# Shaping a nanobody against UPF0303 protein AMED_8966

Target, the bacterial UPF0303 protein AMED_8966: MTEADRLAQLAEQEERLQFTKFDNETALALGQQLLTAARDRGLPVTISIRRNGQRLFHAALPGTSADNDAWIDRKSRVVDRYGHSSFFIGTQFRAKGGSFEEHSRLDLDLYAAHGGVFPVLVRGVGPVGTVGVSGLPQADDHAFVVEQLELFLNS

Starting nanobody (VHH): EVQLVESGGGLVQAGGSLRLSCAASGFTISIVNTTWYRQAPGKEREWVAAIKSDGNTNYADSVKGRFTISRDNSKNTVYLQMNSLKPEDTAVYYCNVLVKLESGAYEQYWGQGTQVTVSS

Here is the predicted structure of the unmutated complex.
């Protein structure tokens, strides 16, 4: 799969995985679903959901540390800045023949374009927050979030 | 040199049983979480069951009561006992582990998969 093919797939995810509304109860329900699935599978992840700068859900499972919080923050800053998933942005830079690290001109201590954080998208509004995990290889972090959004939004 | 080798797949009639094995080498299976996934043709990979290092087990709703995951530490092997098989269980079954590297990061390792085919 080329970077361009992956970018198209990631764009399609963002068009499809959108909420009709995203209040505090929605964030709590989504966070609890993520936590239950991660615990059931024994995944060493930290889970975080934010809306407009407010942390609405945060849970850290065994095998994680404060470093995972820092990774979530760095990935979330990419999502907040660009309005796309952190995996999308990393893929987009690679599709142009470069990398986020070489070409973004951003402070890498603050920004990481690695998979694991997805924009909370509300139809008719756009991005209002982030939902993400940290603890697995980046493609797996991303895939877990997308899988759970699929289940949540189709339930 | 982490390796996982699945075995025990095959063709079985509905209502039958199979026992899958996931033999591990290059690490100690009892100190990691081990997960079974399955993938049917044209479908996304589906989580099936997990056994954690502490011995706790969890199952997807579609297999609860029919499948049992277990571990034999002396053989460095995880098993999936599949009873009351249905045609819907037809898939390639993969085992997976997360191993913590010296860097502190986790790396996933997958077996090659074993085919399970359930005829009606």
């Amino acid at each position: 799969m080329t970077e361009a093919d992956r970018l198209a797939q990631l764009a399609e995810q963002e068009e499809r995985l959108q909420f009709t509304k995203f209040d505090n109860e929605t964030a709590l329900a989504l966070g609890q679903q993520l936590l239950t699935a991660a615990r059931d599978r024994g995944l060493p992840v930290t889970i975080s959901i934010r809306r407009n700068g407010q942390r609405l859900f945060h849970a850290a499972l065994p095998g994680t540390s404060a470093d995972n919080d820092a990774w979530i923050d760095r990935k979330s800053r990419v999502v907040d800045r660009y309005g796309h998933s952190s995996f999308f942005i990393g893929t987009q830079f690679r599709a142009k023949g470069g990398s986020f690290e070489e070409h973004s001109r951003l402070d890498l201590d603050l920004y990481a374009a690695h998979g694991g954080v997805f924009p909370v998208l509300v139809r008719g509004v756009g991005p209002v927050g982030t939902v993400g995990v940290s603890g697995l290889p980046q493609a797996d972090d991303h895939a877990f979030v997308v899988e759970q959004l699929e289940l949540f939004l189709n339930s | 040199e982490v390796q996982l080798v699945e075995s025990g797949g095959g063709l079985v009639q509905a209502g039958g049983s199979l026992r899958l094995s996931c033999a591990a080498s290059g690490f100690t299976i009892s100190i990691v979480n081990t997960t079974w996934y399955r993938q049917a043709p044209g479908k996304e990979r589906e989580w099936v069951a997990a056994i954690k290092s502490d011995g706790n087990t969890n199952y997807a709703d579609s297999v609860k009561g029919r499948f049992t995951i277990s571990r034999d530490n002396s053989k460095n092997t995880v098993y999936l006992q599949m009873n009351s098989l249905k045609p819907e269980d037809t898939a390639v079954y993969y085992c997976n582990v997360l191993v913590k590297l010296e860097s502190g990061a986790y790396e996933q390792y997958w077996g090659q998969g074993t085919q399970v085919t359930v005829s009606s």

The site comprised target residues R16, R39, D40, R41, D140, E147 and E150 in helices, and G42, L43, P44, G63, G135, L136 and P137 in loops. The nanobody met it with its three CDR loops and part of its framework. Numbering runs sequentially along each chain and follows no antibody scheme.

Every structure and binding outcome here was computed, and nothing was measured. Each step altered the current lead, the best design up to that point, and was compared with it.

## 1. N33S

Binder N33, in CDR1, lay against target G42 and hydrogen-bonded to its backbone. With serine there, predicted binding was essentially unchanged, and the starting design remained the lead.

S33 only grazed target R41 and G42, and binder A50 lost its packing against R41. The contacts did not explain why these losses cost so little.

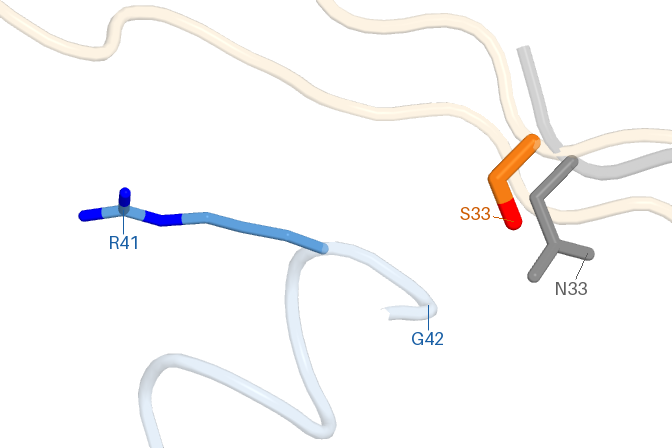
N33S beside target R41 and G42, with the old side chain gray, the new one orange and target residues blue. In every panel, a dashed line is a polar contact in that particular model; the description keeps to bonds found in a majority of the models.

## 2. S103T

Binder S103, in CDR3, had no lasting contact with the target. The predicted effect of threonine was neutral, and the change was not kept.

T103 also stayed clear of the target, so its extra methyl group presumably had nothing to engage.

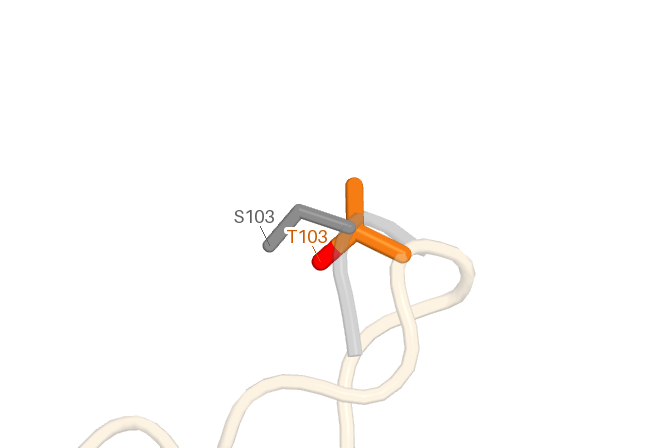
S103T, with no target residue near enough to be drawn.

## 3. V32I

In CDR1, binder V32 made no consistent target contact. Isoleucine was predicted to stabilize the complex, and this variant became the current lead.

I32 just reached target G42, while neighbouring binder N33 gained a hydrogen bond to the R41 backbone. The longer side chain may have helped by adjusting how CDR1 sat. There were apparent costs too: binder A50 and L98 lost packing against target R41 and L136 respectively, and binder E44 came near the like-charged target E150.

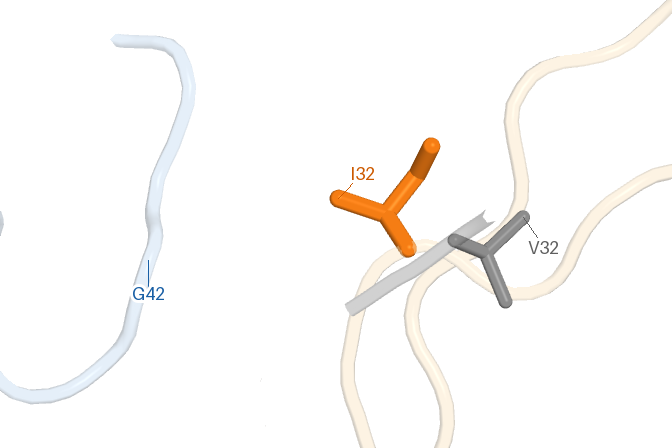
V32I next to target G42.

## 4. E107L

Binder E107, in CDR3, brushed target P137. Exchanging it for leucine made no real difference to predicted binding, so glutamate stayed.

L107 touched P137 just as lightly. A hydrophobic side chain pays off mainly when it is buried, and this position probably offered too little cover.

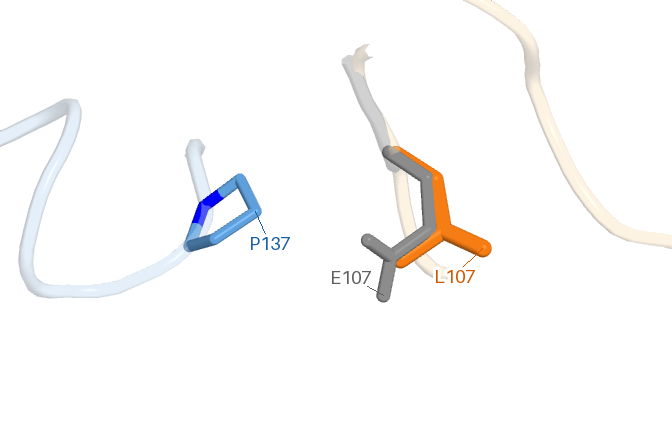
E107L near target P137.

## 5. A50L/N58M

Both changes fell in CDR2, where binder A50 lightly touched target D40 and R41 and binder N58 rested against D40. Predicted binding was far weaker, and the pair was discarded.

The variant could not be placed reliably on the target. Leucine may have crowded the space that alanine left, or methionine may have been a poor neighbour for the charged D40. Neither change was tested alone, so the cause remained open.

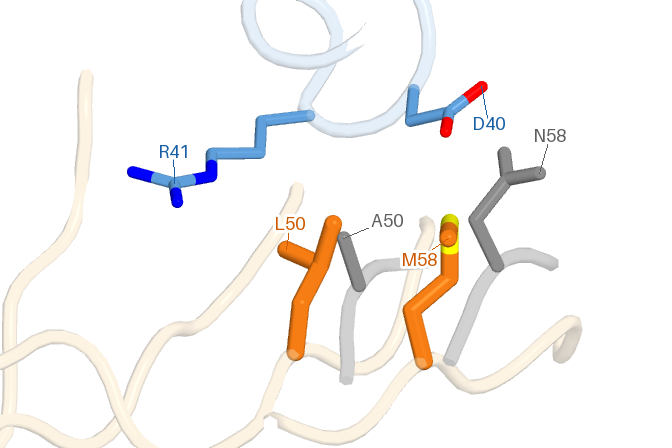
A50L/N58M with target D40 and R41.

## 6. N33S

Serine was tried again, now beside I32, in a lead where binder N33 hydrogen-bonded to the backbones of target R41 and G42. This time predicted binding was improved, and S33 was carried forward.

The serine kept the bond to R41. Binder K52 gained packing against target R41, and binder L98 against target L43, so the shorter side chain may have let these neighbours settle closer. Only residue 32 distinguished this step from step 1, which showed how a change can depend on its background.

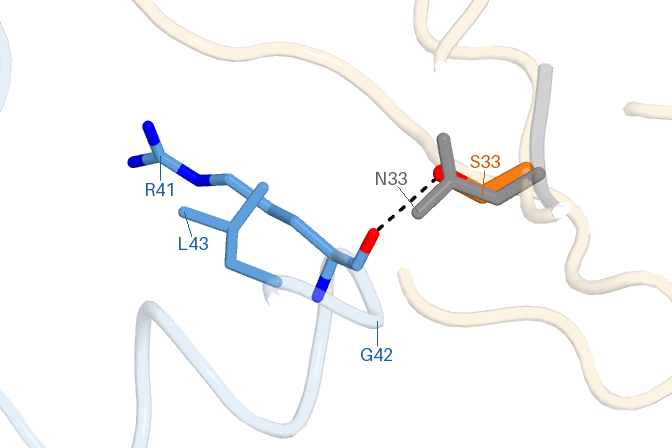
N33S alongside target R41, G42 and L43.

## 7. I32F/L98F

Binder I32 skimmed target G42, and L98, in CDR3, sat against target L43. With phenylalanine at both positions, the predicted effect was strongly negative, and the lead stood.

F32 had no stable contact, whereas F98 spread across target L43, L136, P137 and D140. Binder Q108 gained a hydrogen bond to D140, and S33 leaned on G42. However, S33 lost its bond to the R41 backbone, and K52 lost its packing against R41. The added bulk may have traded the hold on R41 for less useful contacts, though neither ring could be blamed individually.

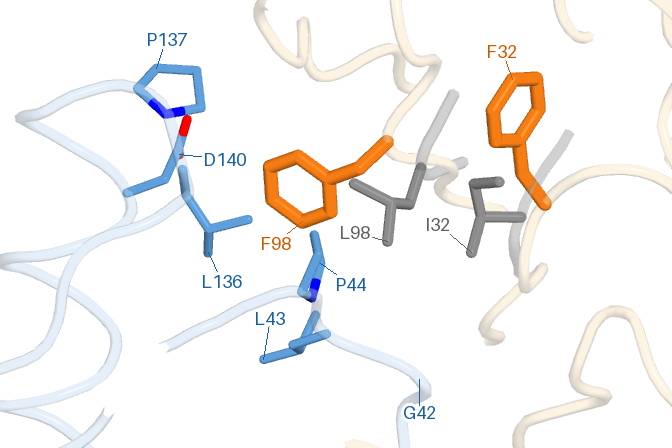
I32F/L98F with target G42, L43, P44, L136, P137 and D140.

## 8. Y106I

The ring of binder Y106, in CDR3, lay against target P44. The isoleucine variant was inferior by the score and was dropped.

I106 still contacted P44, so the difference probably lay in the quality of the contact. A flat aromatic face stacks well against a proline ring, and a branched aliphatic chain cannot offer that surface.

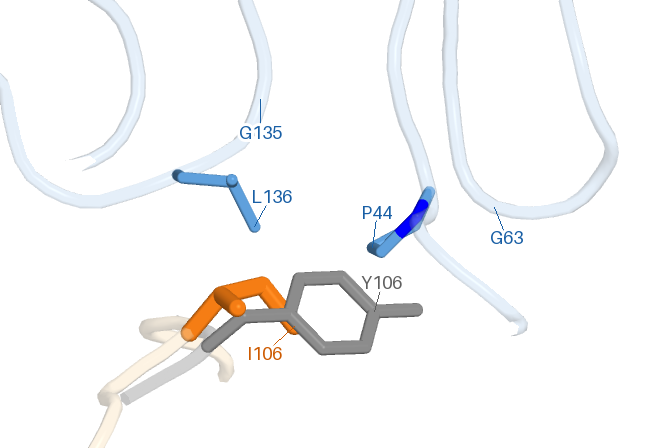
Y106I among target P44, G63, G135 and L136.

## 9. I29F/Y106F

Binder I29, in CDR1, had no persistent target contact, while Y106 rested on target P44. The double variant had stronger predicted binding and became the current lead, carrying both changes forward.

F29 remained away from the target, and F106 kept an aromatic ring against P44. The tyrosine hydroxyl therefore seemed dispensable. The gain could have come from removing it, from F29 influencing the shape of CDR1, or from both, and the contacts did not settle the matter.

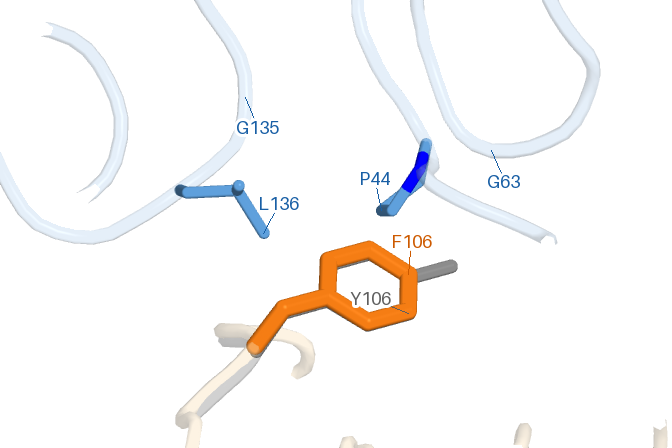
Y106F, one of the two changes, with target P44, G63, G135 and L136.

## 10. L98N/Q108Y

In CDR3, binder L98 nestled against target L43 and P44, and Q108 made marginal contact with target L136 and D140. Together the changes were predicted to destabilize the complex severely, and neither was kept.

N98 hydrogen-bonded to the G42 backbone and still touched P44, but gave up L43. Y108 covered L43, L136, P137 and D140. Elsewhere, binder W110 gained a hydrogen bond to D140, and binder W47 lost its packing against D40. A polar amide may have suited the hydrophobic patch poorly, but the tyrosine could equally have been responsible.

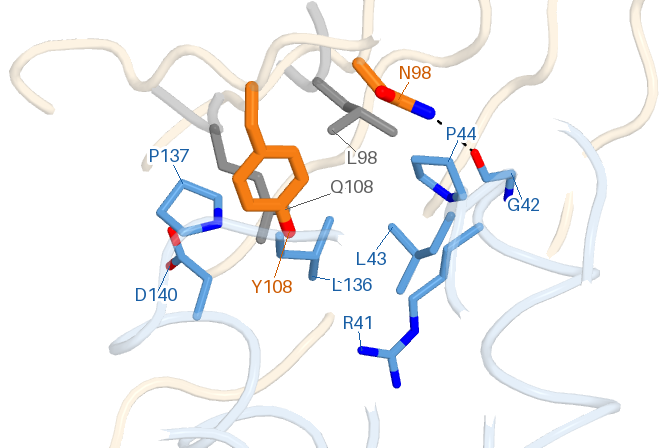
L98N/Q108Y with target R41, G42, L43, P44, L136, P137 and D140.

## 11. F106L

Binder F106 lay against target P44. Leucine sharply reduced predicted binding, so phenylalanine was retained.

No dependable binding arrangement emerged. As with isoleucine in step 8, hydrophobic character alone seemed insufficient, suggesting that the shape of the ring mattered.

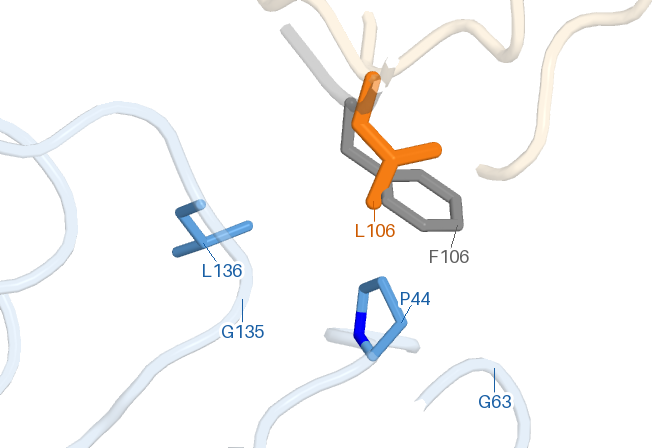
F106L near target P44, G63, G135 and L136.

## 12. Q108Y

Binder Q108, which only grazed target L136 and D140, was now changed to tyrosine by itself. The variant was far inferior by the score and was set aside.

Y108 pressed against both residues, and binder L98 gained contact with L136, so the contacts gave no clear reason for the decline. One possibility was that the ring shielded the charged D140 from water without compensating for it. Since tyrosine alone did this much harm, step 10 could not establish the effect of L98N.

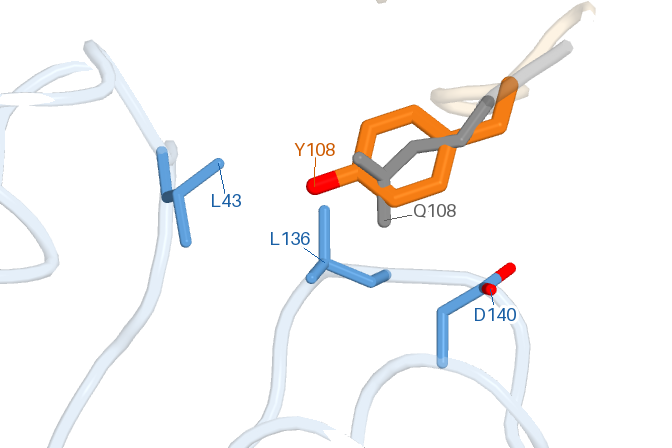
Q108Y beside target L43, L136 and D140.

## 13. K52E

Binder K52, in CDR2, hydrogen-bonded to the backbone of target R39 and lay along G42. Reversing its charge had a large negative predicted effect, and lysine stayed.

The model found no trustworthy placement for this variant. Lysine can donate a hydrogen bond to a backbone carbonyl, whereas a charged glutamate cannot. Glutamate would also bring negative charge near target D40 and the exposed carbonyls at the helix end, which probably added to the cost.

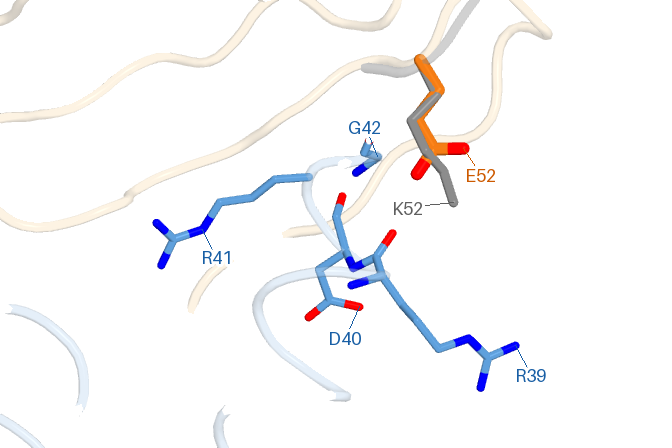
K52E laid onto the earlier design's pose, with target R39, D40, R41 and G42.

## 14. F106M

Methionine next replaced binder F106, the ring against target P44. Predicted binding was much weaker, and the lead did not change.

The position of the nanobody on the target became uncertain. Methionine is long and adaptable, but it lacks a rigid, flat face. All three non-aromatic replacements at 106 had fared worse than the ring they replaced, consistent with a preference for stacking on the proline.

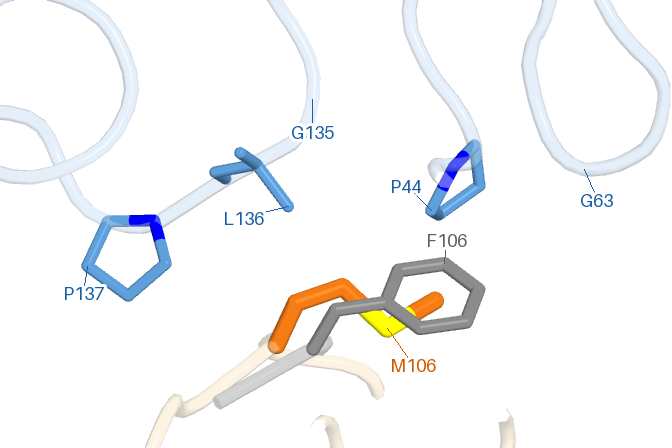
F106M with target P44, G63, G135, L136 and P137.

## 15. L98A

Binder L98 contacted target L43 and P44. Trimming it to alanine was predicted to destabilize the complex greatly, and leucine was kept.

This variant also lacked a reliable bound structure. A single methyl group probably left the hydrophobic patch poorly covered. Unlike the paired changes in steps 7 and 10, this one isolated position 98 and showed that the prediction depended on its side chain.

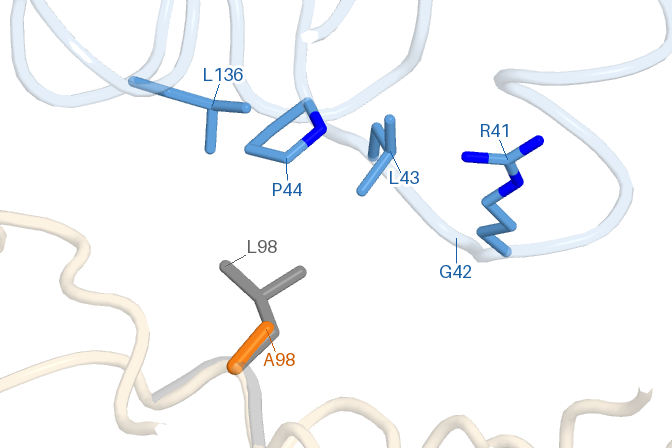
L98A overlaid on the earlier design's pose, with target R41, G42, L43, P44 and L136.

## The final design

The best design overall came from step 9 and carried I29F/V32I/N33S/Y106F. Its predicted binding was far stronger than that of the starting nanobody, and its interface was modelled with confidence.

Final sequence: EVQLVESGGGLVQAGGSLRLSCAASGFTFSIISTTWYRQAPGKEREWVAAIKSDGNTNYADSVKGRFTISRDNSKNTVYLQMNSLKPEDTAVYYCNVLVKLESGAFEQYWGQGTQVTVSS

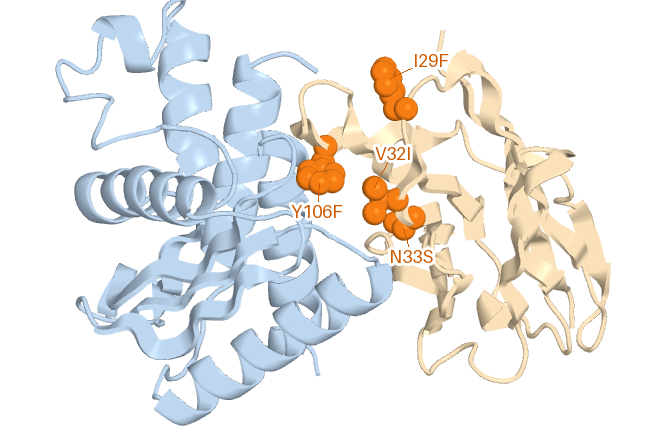
The whole final complex, with the target pale blue, the binder pale orange and side chains that differ from the start as orange spheres.

## What this target wants from a binder

The predictions favored a close hold on target R39 to P44, polar at one end and hydrophobic at the other. At the polar end, binder K52 donated a hydrogen bond to the R39 backbone. A small S33 bonded to the R41 backbone and was preferred once I32 sat beside it. Binder N58 hydrogen-bonded to D40, framework Y37 bonded to R41, and W47 lay against both, although none of these three was tested alone.

At the hydrophobic end, the predictions favored leucine at binder position 98 against target L43 and P44, and an aromatic ring at 106 against P44. The best design had phenylalanine there, introduced together with F29. Positions 103 and 107 were indifferent to the changes tried.

The predictions disfavored a negative charge at 52, alanine at 98, non-aromatic side chains at 106 and tyrosine at 108, as well as the pairs A50L/N58M and I32F/L98F. Every variant that put a new ring against target L136 and D140 had much weaker predicted binding despite its added contacts, so the favored design kept its hold on R39 to P44 without reaching for more surface.